Designing an antibody Fv against a formate dehydrogenase subunit

The target is formate dehydrogenase subunit delta from Pseudonocardia.

Target sequence: MKREESSIPTNVRMANDLAPYVRHFPAAVAHVELAEYLRRYWDSRMRLALFAQIDADQSGSDPLVLAAVALLRGQGTSLPDGP

Starting Fv, numbered sequentially along each chain: VH: QVQLVQSGAEVKKPGSSVKVSCKASGGTSSVDVDGWVRQAPGQGLEWVGSVILLNGKTNYARKFQGRVTITADKSSNIAYMELTSLRFEDTAVYYCARELSRIRYIGGKIVYERNVVWGQGTTVTVSS VL: QSALTQPPSASGSPGQSVTISCTGTYNDIEDSDDVSWYQQHAGKVPKLMIFEVNQRPSGVPDRFSGSKSGNTASLTVSGLQAEDEADYYCSSATDNGTRYVFGGGTKLTVL

The predicted pose of the binder on its target:
């Protein structure tokens, strides 16, 4: 059930809006692509605010956003490739 | 490994336009950026603009706003920079550059890697 | 006129350390998360040496290091070698990361 969009915190809403751009990637890597985008194009203040908003309530967050944030915080699954 | 090959040198008259192409080969990622940097003879590097491959978002240096258009075609892996209303001071080598960024685990820690691959440069000479 | 100010030249003898400065505005340097340094040998394309103030790309030796304090970023090259002779450019992501600016460049000579 959809709730009012205004009940979703701003950084969560902005991150959710990015998820469609990565859904076409293979399932194993879509969240990695999103995490890389957030790391590159969101500054540290924006990322920290996103983390705090998710820590307060995960229910408004796209599953890809949750997985990307877990990766950025070192809580994610193994990356598809290392050196 | 990503390689960038640019179109050949151009000689143009003032007031005309030039369109430089940059073909990439090798792997790509959604965070890759096609940036454009020029270097006038004997001068330093100057940023012209960029396009983010994921969403096509462009940004241009203020001095080029209104005269430059940067595009990328993800299906062909070719980026373009078009500069209009050419002036003598636009004479320069124009480089495309692709920023490659990756998140990796090393020793249980997140490591953010970045590198930049440059095209060979395209000389644009504006002369009458 | 470059947005970022670098000394036009710097020099040192083999084995010494040299620091190249890059001064800008608050928005260009102090508030930027992404100050980078590029090396360019004569006739060659530039090479990224430092990104995000103090991070080295894979393959860049650890004798290259970066820092910033206030509106000034610095590149330090320690243990100078002949092959370090090149032009060095700082750059920063400015206007909340939407635009980039370069310094005017510093010619490093190894004596």
């Amino acid at each position: 059930m959809k709730r009012e969009e205004s009940s979703i915190p701003t950084n969560v809403r902005m991150a959710n809006d990015l998820a469609p751009y990565v859904r076409h990637f293979p399932a194993a890597v879509a969240h990695v692509e999103l995490a890389e985008y957030l790391r590159r194009y969101w500054d540290s203040r924006m990322r920290l605010a996103l983390f705090a908003q998710i820590d307060a309530d995960q229910s408004g967050s796209d599953p890809l956003v949750l997985a990307a944030v877990a990766l950025l915080r070192g809580q994610g699954t193994s990356l598809p490739d290392g050196p | 490994q990503v390689q960038l090959v640019q179109s050949g040198a151009e000689v143009k008259k003032p007031g005309s336009s030039v369109k430089v192409s940059c073909k990439a080969s090798g792997g790509t990622s959604s965070v890759d950026v096609d940036g454009w940097v020029r270097q006038a003879p004997g001068q330093g590097l100057e940023w012209v603009g960029s396009v983010i491959l994921l969403n096509g978002k462009t940004n241009y240096a203020r001095k080029f706003q209104g005269r430059v258009t940067i595009t990328a075609d993800k299906s062909s892996n070719i980026a373009y920079m078009e500069l209009t209303s050419l002036r003598f001071e636009d004479t320069a080598v124009y480089y495309c550059a692709r920023e490659l960024s990756r998140i990796r685990y090393i020793g249980g820690k997140i490591v953010y890697e970045r590198n930049v691959v440059w095209g060979q440069g395209t000389t644009v000479t504006v002369s009458s | 006129q470059s947005a970022l100010t670098q000394p036009p030249s710097a020099s040192g003898s083999p084995g010494q350390s040299v620091t190249i400065s890059c001064t800008g505005t608050y928005n260009d340097i102090e508030d930027s998360d992404d100050v980078s340094w590029y090396q360019q040998h004569a006739g060659k394309v530039p090479k990224l040496m430092i990104f995000e103030v103090n991070q080295r790309p894979s393959g860049v030796p650890d004798r290259f290091s970066g820092s910033k304090s206030g509106n000034t970023a610095s590149l330090t090259v320690s243990g100078l070698q002949a092959e370090d002779e090149a032009d060095y450019y700082c750059s920063s992501a400015t206007d909340n990361g939407t635009r980039y600016v370069f310094g005017g460049g510093t010619k490093l000579t190894v004596l």

Every structure and outcome here is computed, and none has been confirmed by experiment.

1. What happens with VH I103W, VH R104Y and VL G97R together? VH Ile103 rests against target Ala35 and Glu36, VH Arg104 grazes the target's C-terminal tail, and VL Gly97 has no lasting contact. Prediction: the variant comes out ahead and becomes the working design. Trp103 reaches target Arg39, Leu71, Leu72 and Leu79, while Tyr104 lies along the tail from Pro80 to Pro83. VL Arg97 hydrogen-bonds to the backbone of target Arg39 and Arg40 despite the positive charge nearby. The rings probably bury more nonpolar surface, though no single replacement can take the credit.

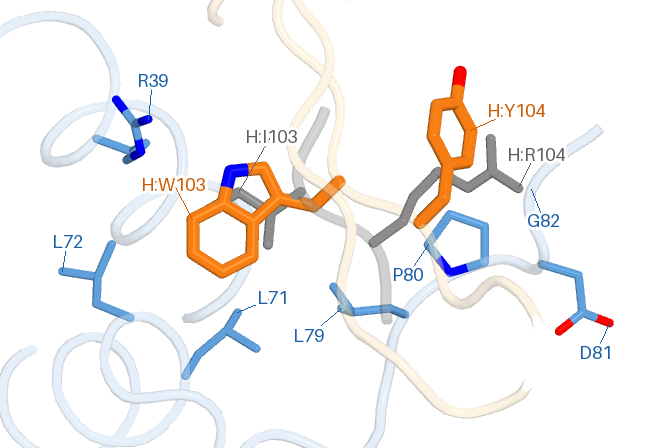
VH I103W and R104Y (old side chains gray, new orange) with target Arg39, Leu71, Leu72 and Leu79 to Gly82 (blue). In every panel, a dashed line is a polar contact in that particular model; a bond that most other predictions lack is treated as absent in the text.

2. How do VH Y112F and VL Y100W fare? VH Tyr112 leans on target Arg39, and VL Tyr100 brushes target Arg40. Prediction: the pair is deleterious and is dropped. The pose shifts, Phe112 moves to target Val32 and Glu36, and Trp100 finds no steady partner. Both positions remain aromatic, so a ring alone seems insufficient at one or both.

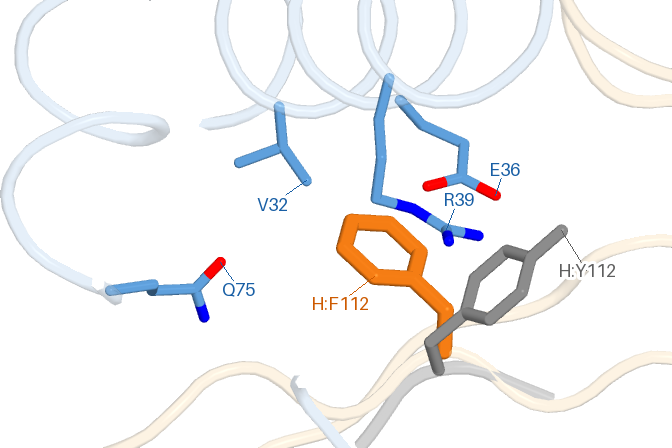
VH Y112F with target Val32, Glu36, Arg39 and Gln75, the old binder overlaid on the new pose.

3. What about VH I52Y, VH Y104D and VL R97K? VH Ile52 touches target Tyr37 and Tyr41, VH Tyr104 follows the tail, and VL Arg97 bonds to the target backbone. Prediction: the variant falls far behind and is discarded. It cannot be placed reliably on the target, so contacts offer no explanation. Crowding at 52, the lost ring at 104 and lysine's more limited hydrogen bonding are all possible causes.

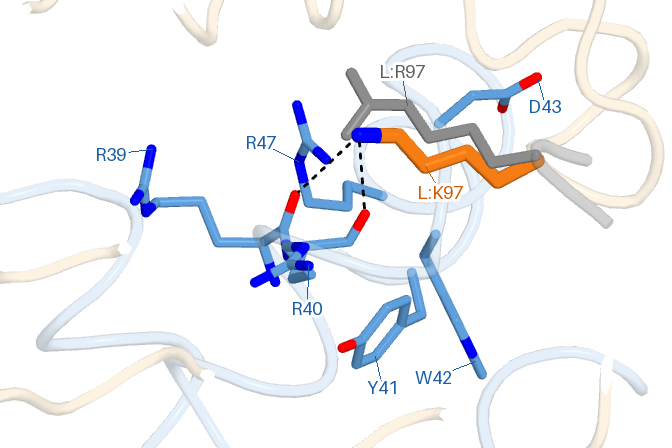
VL R97K with target Arg39 to Asp43 and Arg47.

4. What do VH G56R and VL D31Y do? VH Gly56 has no regular contact, while VL Asp31 forms a salt bridge with target Arg45. Prediction: the pair is beneficial, and both join the working design. Tyr31 lies against target Arg45 and makes a backbone hydrogen bond with it, while Arg56 stays unengaged. An aromatic face suits arginine's flat, charged end, making Tyr31 the likelier contributor, although it is not tested alone.

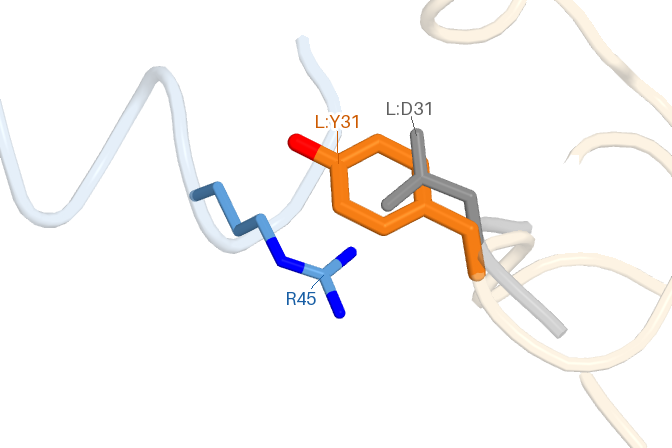
VL D31Y with target Arg45.

5. What is the effect of VH Y112Q alone? VH Tyr112 sits against target Arg39. Prediction: it comes out behind, so tyrosine stays. Gln112 still touches target Arg39 and even hydrogen-bonds to it, but VH Tyr104 loses target Pro80 and VH Arg114 loses its packing with target Arg40. The new bond apparently cannot replace tyrosine's broad, rigid side chain.

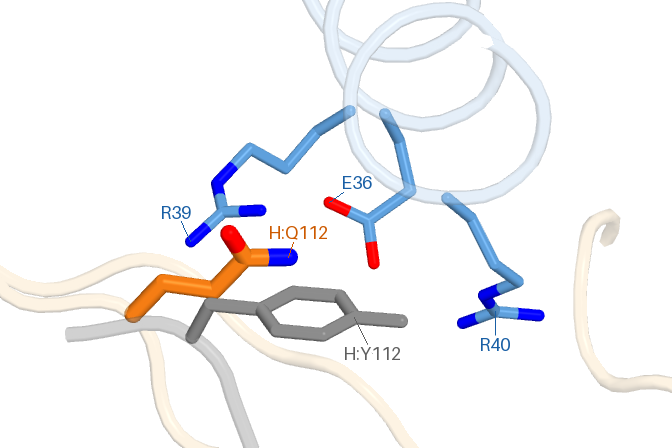
VH Y112Q with target Glu36, Arg39 and Arg40.

6. How does VL E52Y fare? VL Glu52 forms a salt bridge with target Arg39. Prediction: the replacement is strongly deleterious and is not kept. No dependable binding arrangement emerges. The acid probably helps position the Fv by offsetting the charge of target Arg39, which also has VL Arg97 close by.

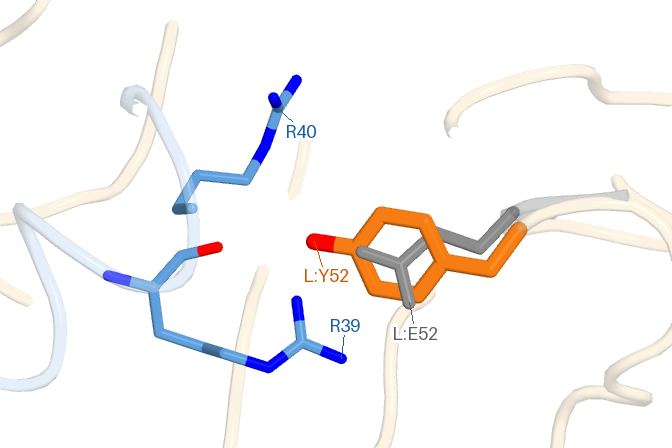
VL E52Y with target Arg39 and Arg40, the variant overlaid on the earlier pose.

7. What follows from VH L54M, VH Y105K and VL D33Y? VH Leu54 touches target Tyr21, Val22 and Tyr37. VH Tyr105 bonds to the backbone of target Gly76 and the tail, and VL Asp33 engages target Asp43 and Ser44. Prediction: the variant lands far behind and is set aside. Met54 keeps leucine's partners, Lys105 holds the tail but releases target Gly76, and Tyr33 switches to the backbone of target Arg39 and Arg40. Bulk at VL 33 or added positive charge may be responsible, but the contacts do not single out a cause.

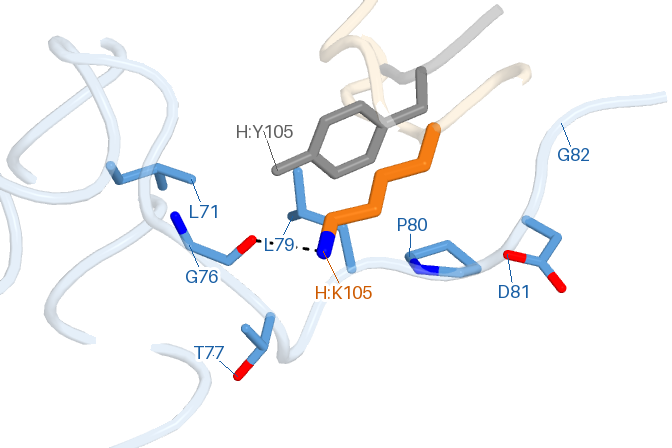
VH Y105K with target Leu71, Gly76, Thr77 and Leu79 to Gly82.

8. What about VH D32E, VH N55I and VL D33H? VH Asp32 skims target Tyr41, VH Asn55 touches target Tyr21 and hydrogen-bonds to Tyr37, and VL Asp33 bonds to target Ser44. Prediction: the set is neutral, leaving the working design unchanged. Ile55 contacts target Tyr21 and Tyr37, Glu32 has no stable partner, and His33 only grazes target Arg39 and Arg47. Either the lost hydrogen bonds matter little or new contacts compensate.

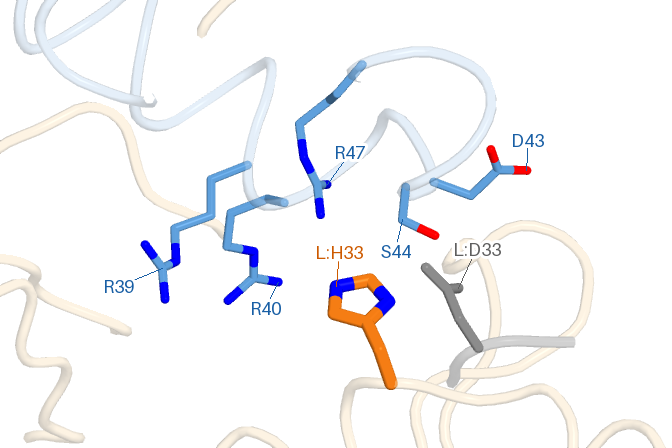
VL D33H with target Arg39, Arg40, Asp43, Ser44 and Arg47.

9. What does VH L54A do alone? VH Leu54 nestles against target Tyr21, Val22 and Tyr37. Prediction: it is strongly deleterious, and leucine stays. Ala54 makes no lasting contact. A methyl group is probably too short to reach this hydrophobic patch, and the neighboring VH Asn55 offers little nonpolar surface in its place.

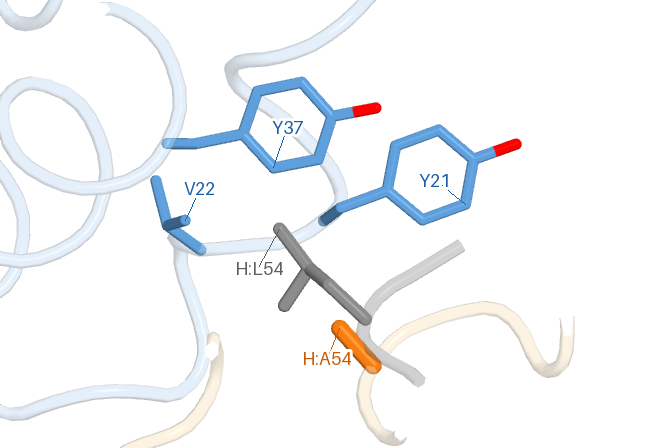
VH L54A with target Tyr21, Val22 and Tyr37.

10. How do VH N55I and VL E52Y behave together? VH Asn55 meets target Tyr21 and Tyr37, and VL Glu52 pairs with target Arg39. Prediction: they come out far behind and are dropped. In a shifted pose, Ile55 keeps only target Tyr21, Tyr52 meets target Pro83, and VH Trp103 leaves the target's leucines. The lost salt bridge is the likely cause, since E52Y is also damaging alone.

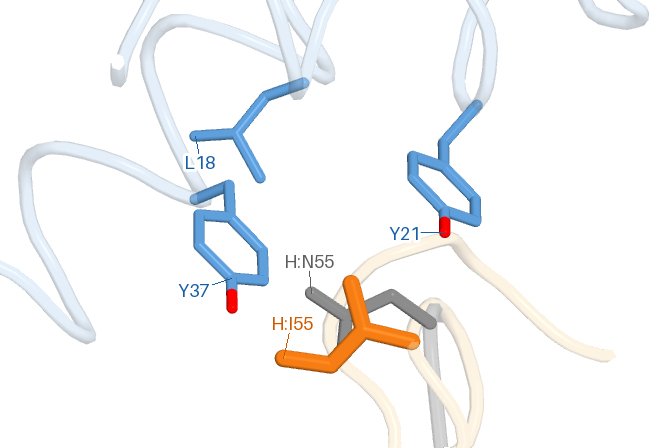
VH N55I with target Leu18, Tyr21 and Tyr37.

11. What comes of VH I106L? VH Ile106 only just reaches target Gly82. Prediction: the replacement is neutral and is not adopted. Leu106 has no consistent contact. Exchanging similar side chains at the rim of the interface probably changes little that matters.

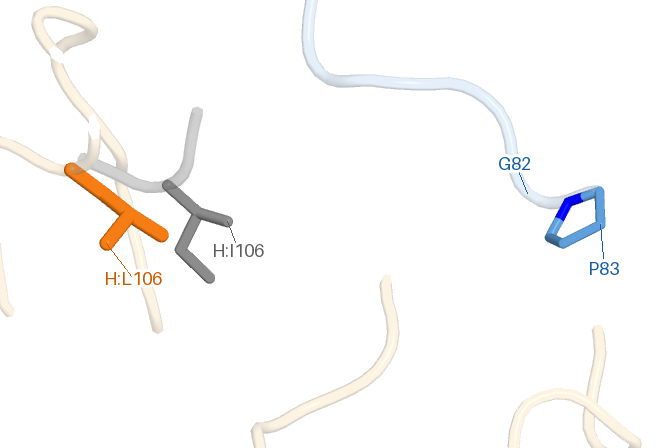
VH I106L with target Gly82 and Pro83.

12. What happens with VH S30N, VH L54S and VL Y100I? VH Ser30 hydrogen-bonds to target Glu33, VH Leu54 covers the hydrophobic patch, and VL Tyr100 now hydrogen-bonds to target Arg40. Prediction: the variant is strongly deleterious and is discarded. Its position on the target is too uncertain to read contacts from. Given L54A, a small polar serine at 54 is a plausible cause, though the other replacements may contribute.

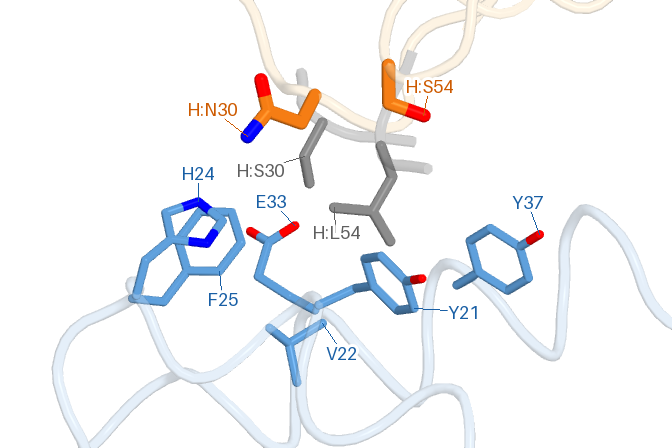
VH L54S and S30N with target Tyr21, Val22, His24, Phe25, Glu33 and Tyr37.

13. How do VH S30K and VH Y105Q fare? VH Ser30 bonds to target Glu33, while VH Tyr105 touches target Leu79 and bonds to the backbone of Gly76, Pro80 and Gly82. Prediction: the pair comes out level and is not carried forward. Lys30 forms a salt bridge with target Glu36. Gln105 bonds to the backbone of target Leu79 and retains the main-chain pairing with Pro80 and Gly82. That pairing needs no particular side chain, which may explain the tolerance.

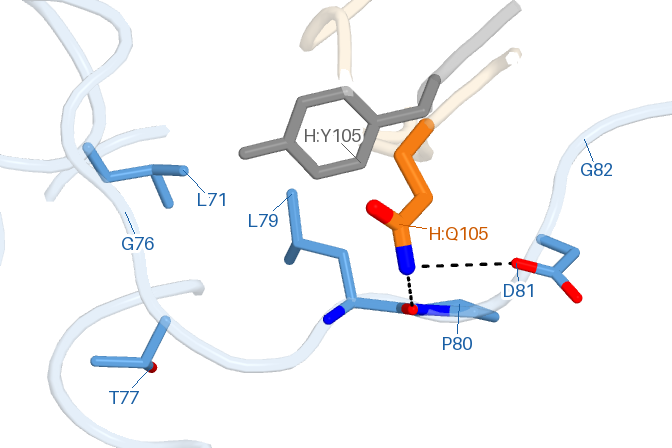
VH Y105Q with target Leu71, Gly76, Thr77 and Leu79 to Gly82.

14. What is the effect of VH N55F? VH Asn55 touches target Tyr21 and hydrogen-bonds to target Tyr37. Prediction: the replacement is beneficial and enters the working design. Phe55 spans target Leu18, Tyr21, Val22, Leu34 and Tyr37. Nearby, VH Asp34 gains a salt bridge to target Arg40 and a hydrogen bond to Tyr41, while VH Ser30 and Val31 lose contacts. The ring covers more of this nonpolar patch than asparagine or isoleucine does, which probably outweighs the lost hydrogen bond.

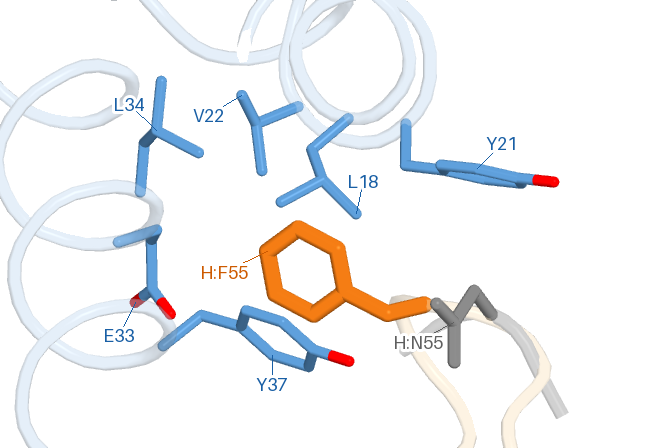
VH N55F with target Leu18, Tyr21, Val22, Glu33, Leu34 and Tyr37.

15. What about VH L54V with VH E99H? VH Leu54 now touches target Val22, Phe25 and Glu33, and VH Glu99 lies against target Arg40 with a backbone hydrogen bond. Prediction: the variant is neutral, so the working design stands. Val54 keeps only target Phe25, and His99 touches and hydrogen-bonds to target Arg40. With VH Phe55 covering the patch, a somewhat smaller hydrophobic residue at 54 may suffice.

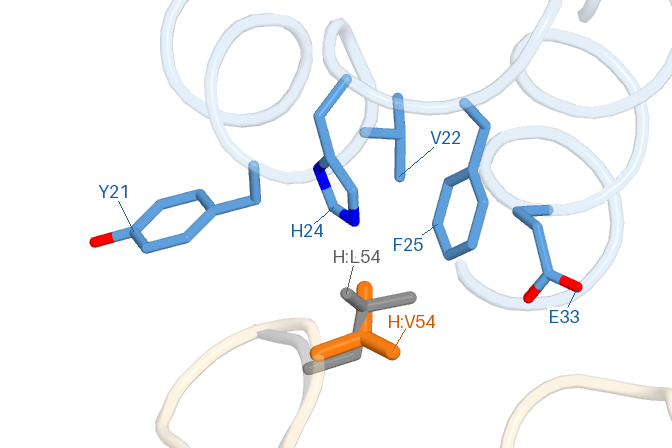
VH L54V with target Tyr21, Val22, His24, Phe25 and Glu33.

16. What does VH V33Q do? VH Val33 has no persistent target contact at this stage. Prediction: it comes out behind, and valine stays. Gln33 touches target Tyr41 and makes a backbone hydrogen bond to it, but VH Asp34 loses its links to target Arg40 and Tyr41, and VH Leu54 loses target Val22. The new contact seems to displace more useful ones.

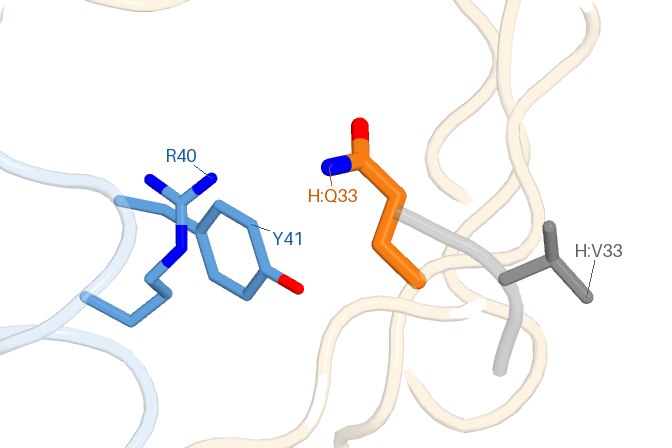
VH V33Q with target Arg40 and Tyr41.

17. How do VH V31T, VL A93S and VL D95G fare? None of the old residues steadily contacts the target. Prediction: the set is strongly deleterious and is dropped. Thr31 gains a backbone hydrogen bond to target Arg40, the VL positions stay unengaged, and VH Asp34 again loses its partners. These changes hardly explain so large a drop. Altered loop shape, perhaps from the flexible glycine, is one possibility.

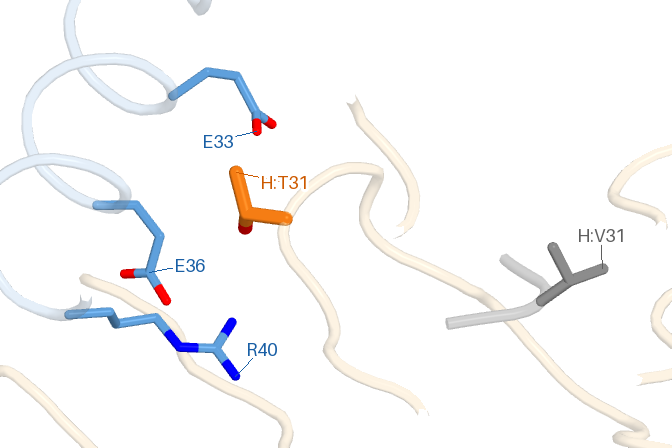
VH V31T with target Glu33, Glu36 and Arg40, the old binder overlaid on the new pose.

18. What follows from VH F55R and VH W103I? VH Phe55 covers the hydrophobic patch, while VH Trp103 touches target Ala35, Glu36, Leu72 and Leu79. Prediction: the pair comes out level and is not adopted. Arg55 lies against target Leu18, Tyr21 and Tyr37, and Ile103 meets target Ala35, Glu36, Arg39 and Leu79. Arginine's long chain and flat tip may stand in for a ring, and neither aromatic appears indispensable in this combination.

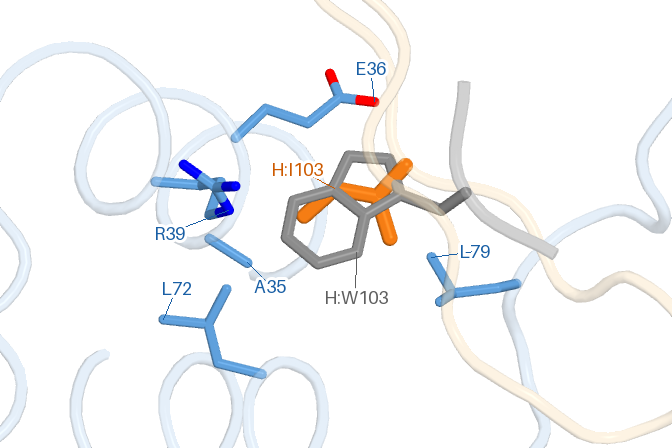
VH W103I with target Ala35, Glu36, Arg39, Leu72 and Leu79.

The best design is variant 14, carrying VH N55F, G56R, I103W and R104Y with VL D31Y and G97R. It comes out far ahead of the start in the prediction, and its interface is modelled with moderate confidence.

Final sequence: VH: QVQLVQSGAEVKKPGSSVKVSCKASGGTSSVDVDGWVRQAPGQGLEWVGSVILLFRKTNYARKFQGRVTITADKSSNIAYMELTSLRFEDTAVYYCARELSRWYYIGGKIVYERNVVWGQGTTVTVSS VL: QSALTQPPSASGSPGQSVTISCTGTYNDIEYSDDVSWYQQHAGKVPKLMIFEVNQRPSGVPDRFSGSKSGNTASLTVSGLQAEDEADYYCSSATDNRTRYVFGGGTKLTVL

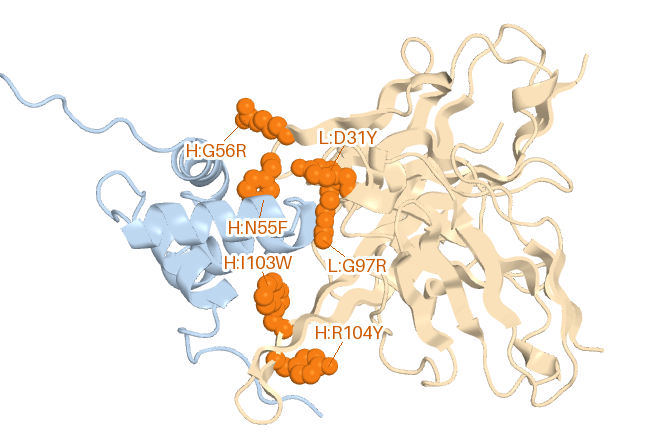
The final complex, with the target pale blue, the binder pale orange and side chains that differ from the start as orange spheres.

The predictions favor a binder that covers the target's hydrophobic patch around Tyr21, Val22 and Tyr37. Phenylalanine at VH 55 is the only gain shown by a single replacement. Beside it, VH 54 does well with leucine, and valine appears tolerated once Phe55 is present. Toward the target's tail, the favored design has a bulky nonpolar residue at VH 103, tyrosine at VH 104 and backbone pairing through VH 105.

Around the target's arginines, the predictions favor glutamate at VL 52 and tyrosine at VH 112, both facing target Arg39, with VH Asp34 free to reach target Arg40. Tyrosine at VL 31 against target Arg45 and arginine at VL 97 against the target backbone also belong to beneficial combinations.

The changes to avoid, by these predictions, are shrinking VH 54 to a very small residue, trading the VL 52 acid for a ring, and adding a polar contact that disturbs its neighbors, as glutamine does at VH 33. Even loop residues that do not touch the target call for caution when several are replaced at once.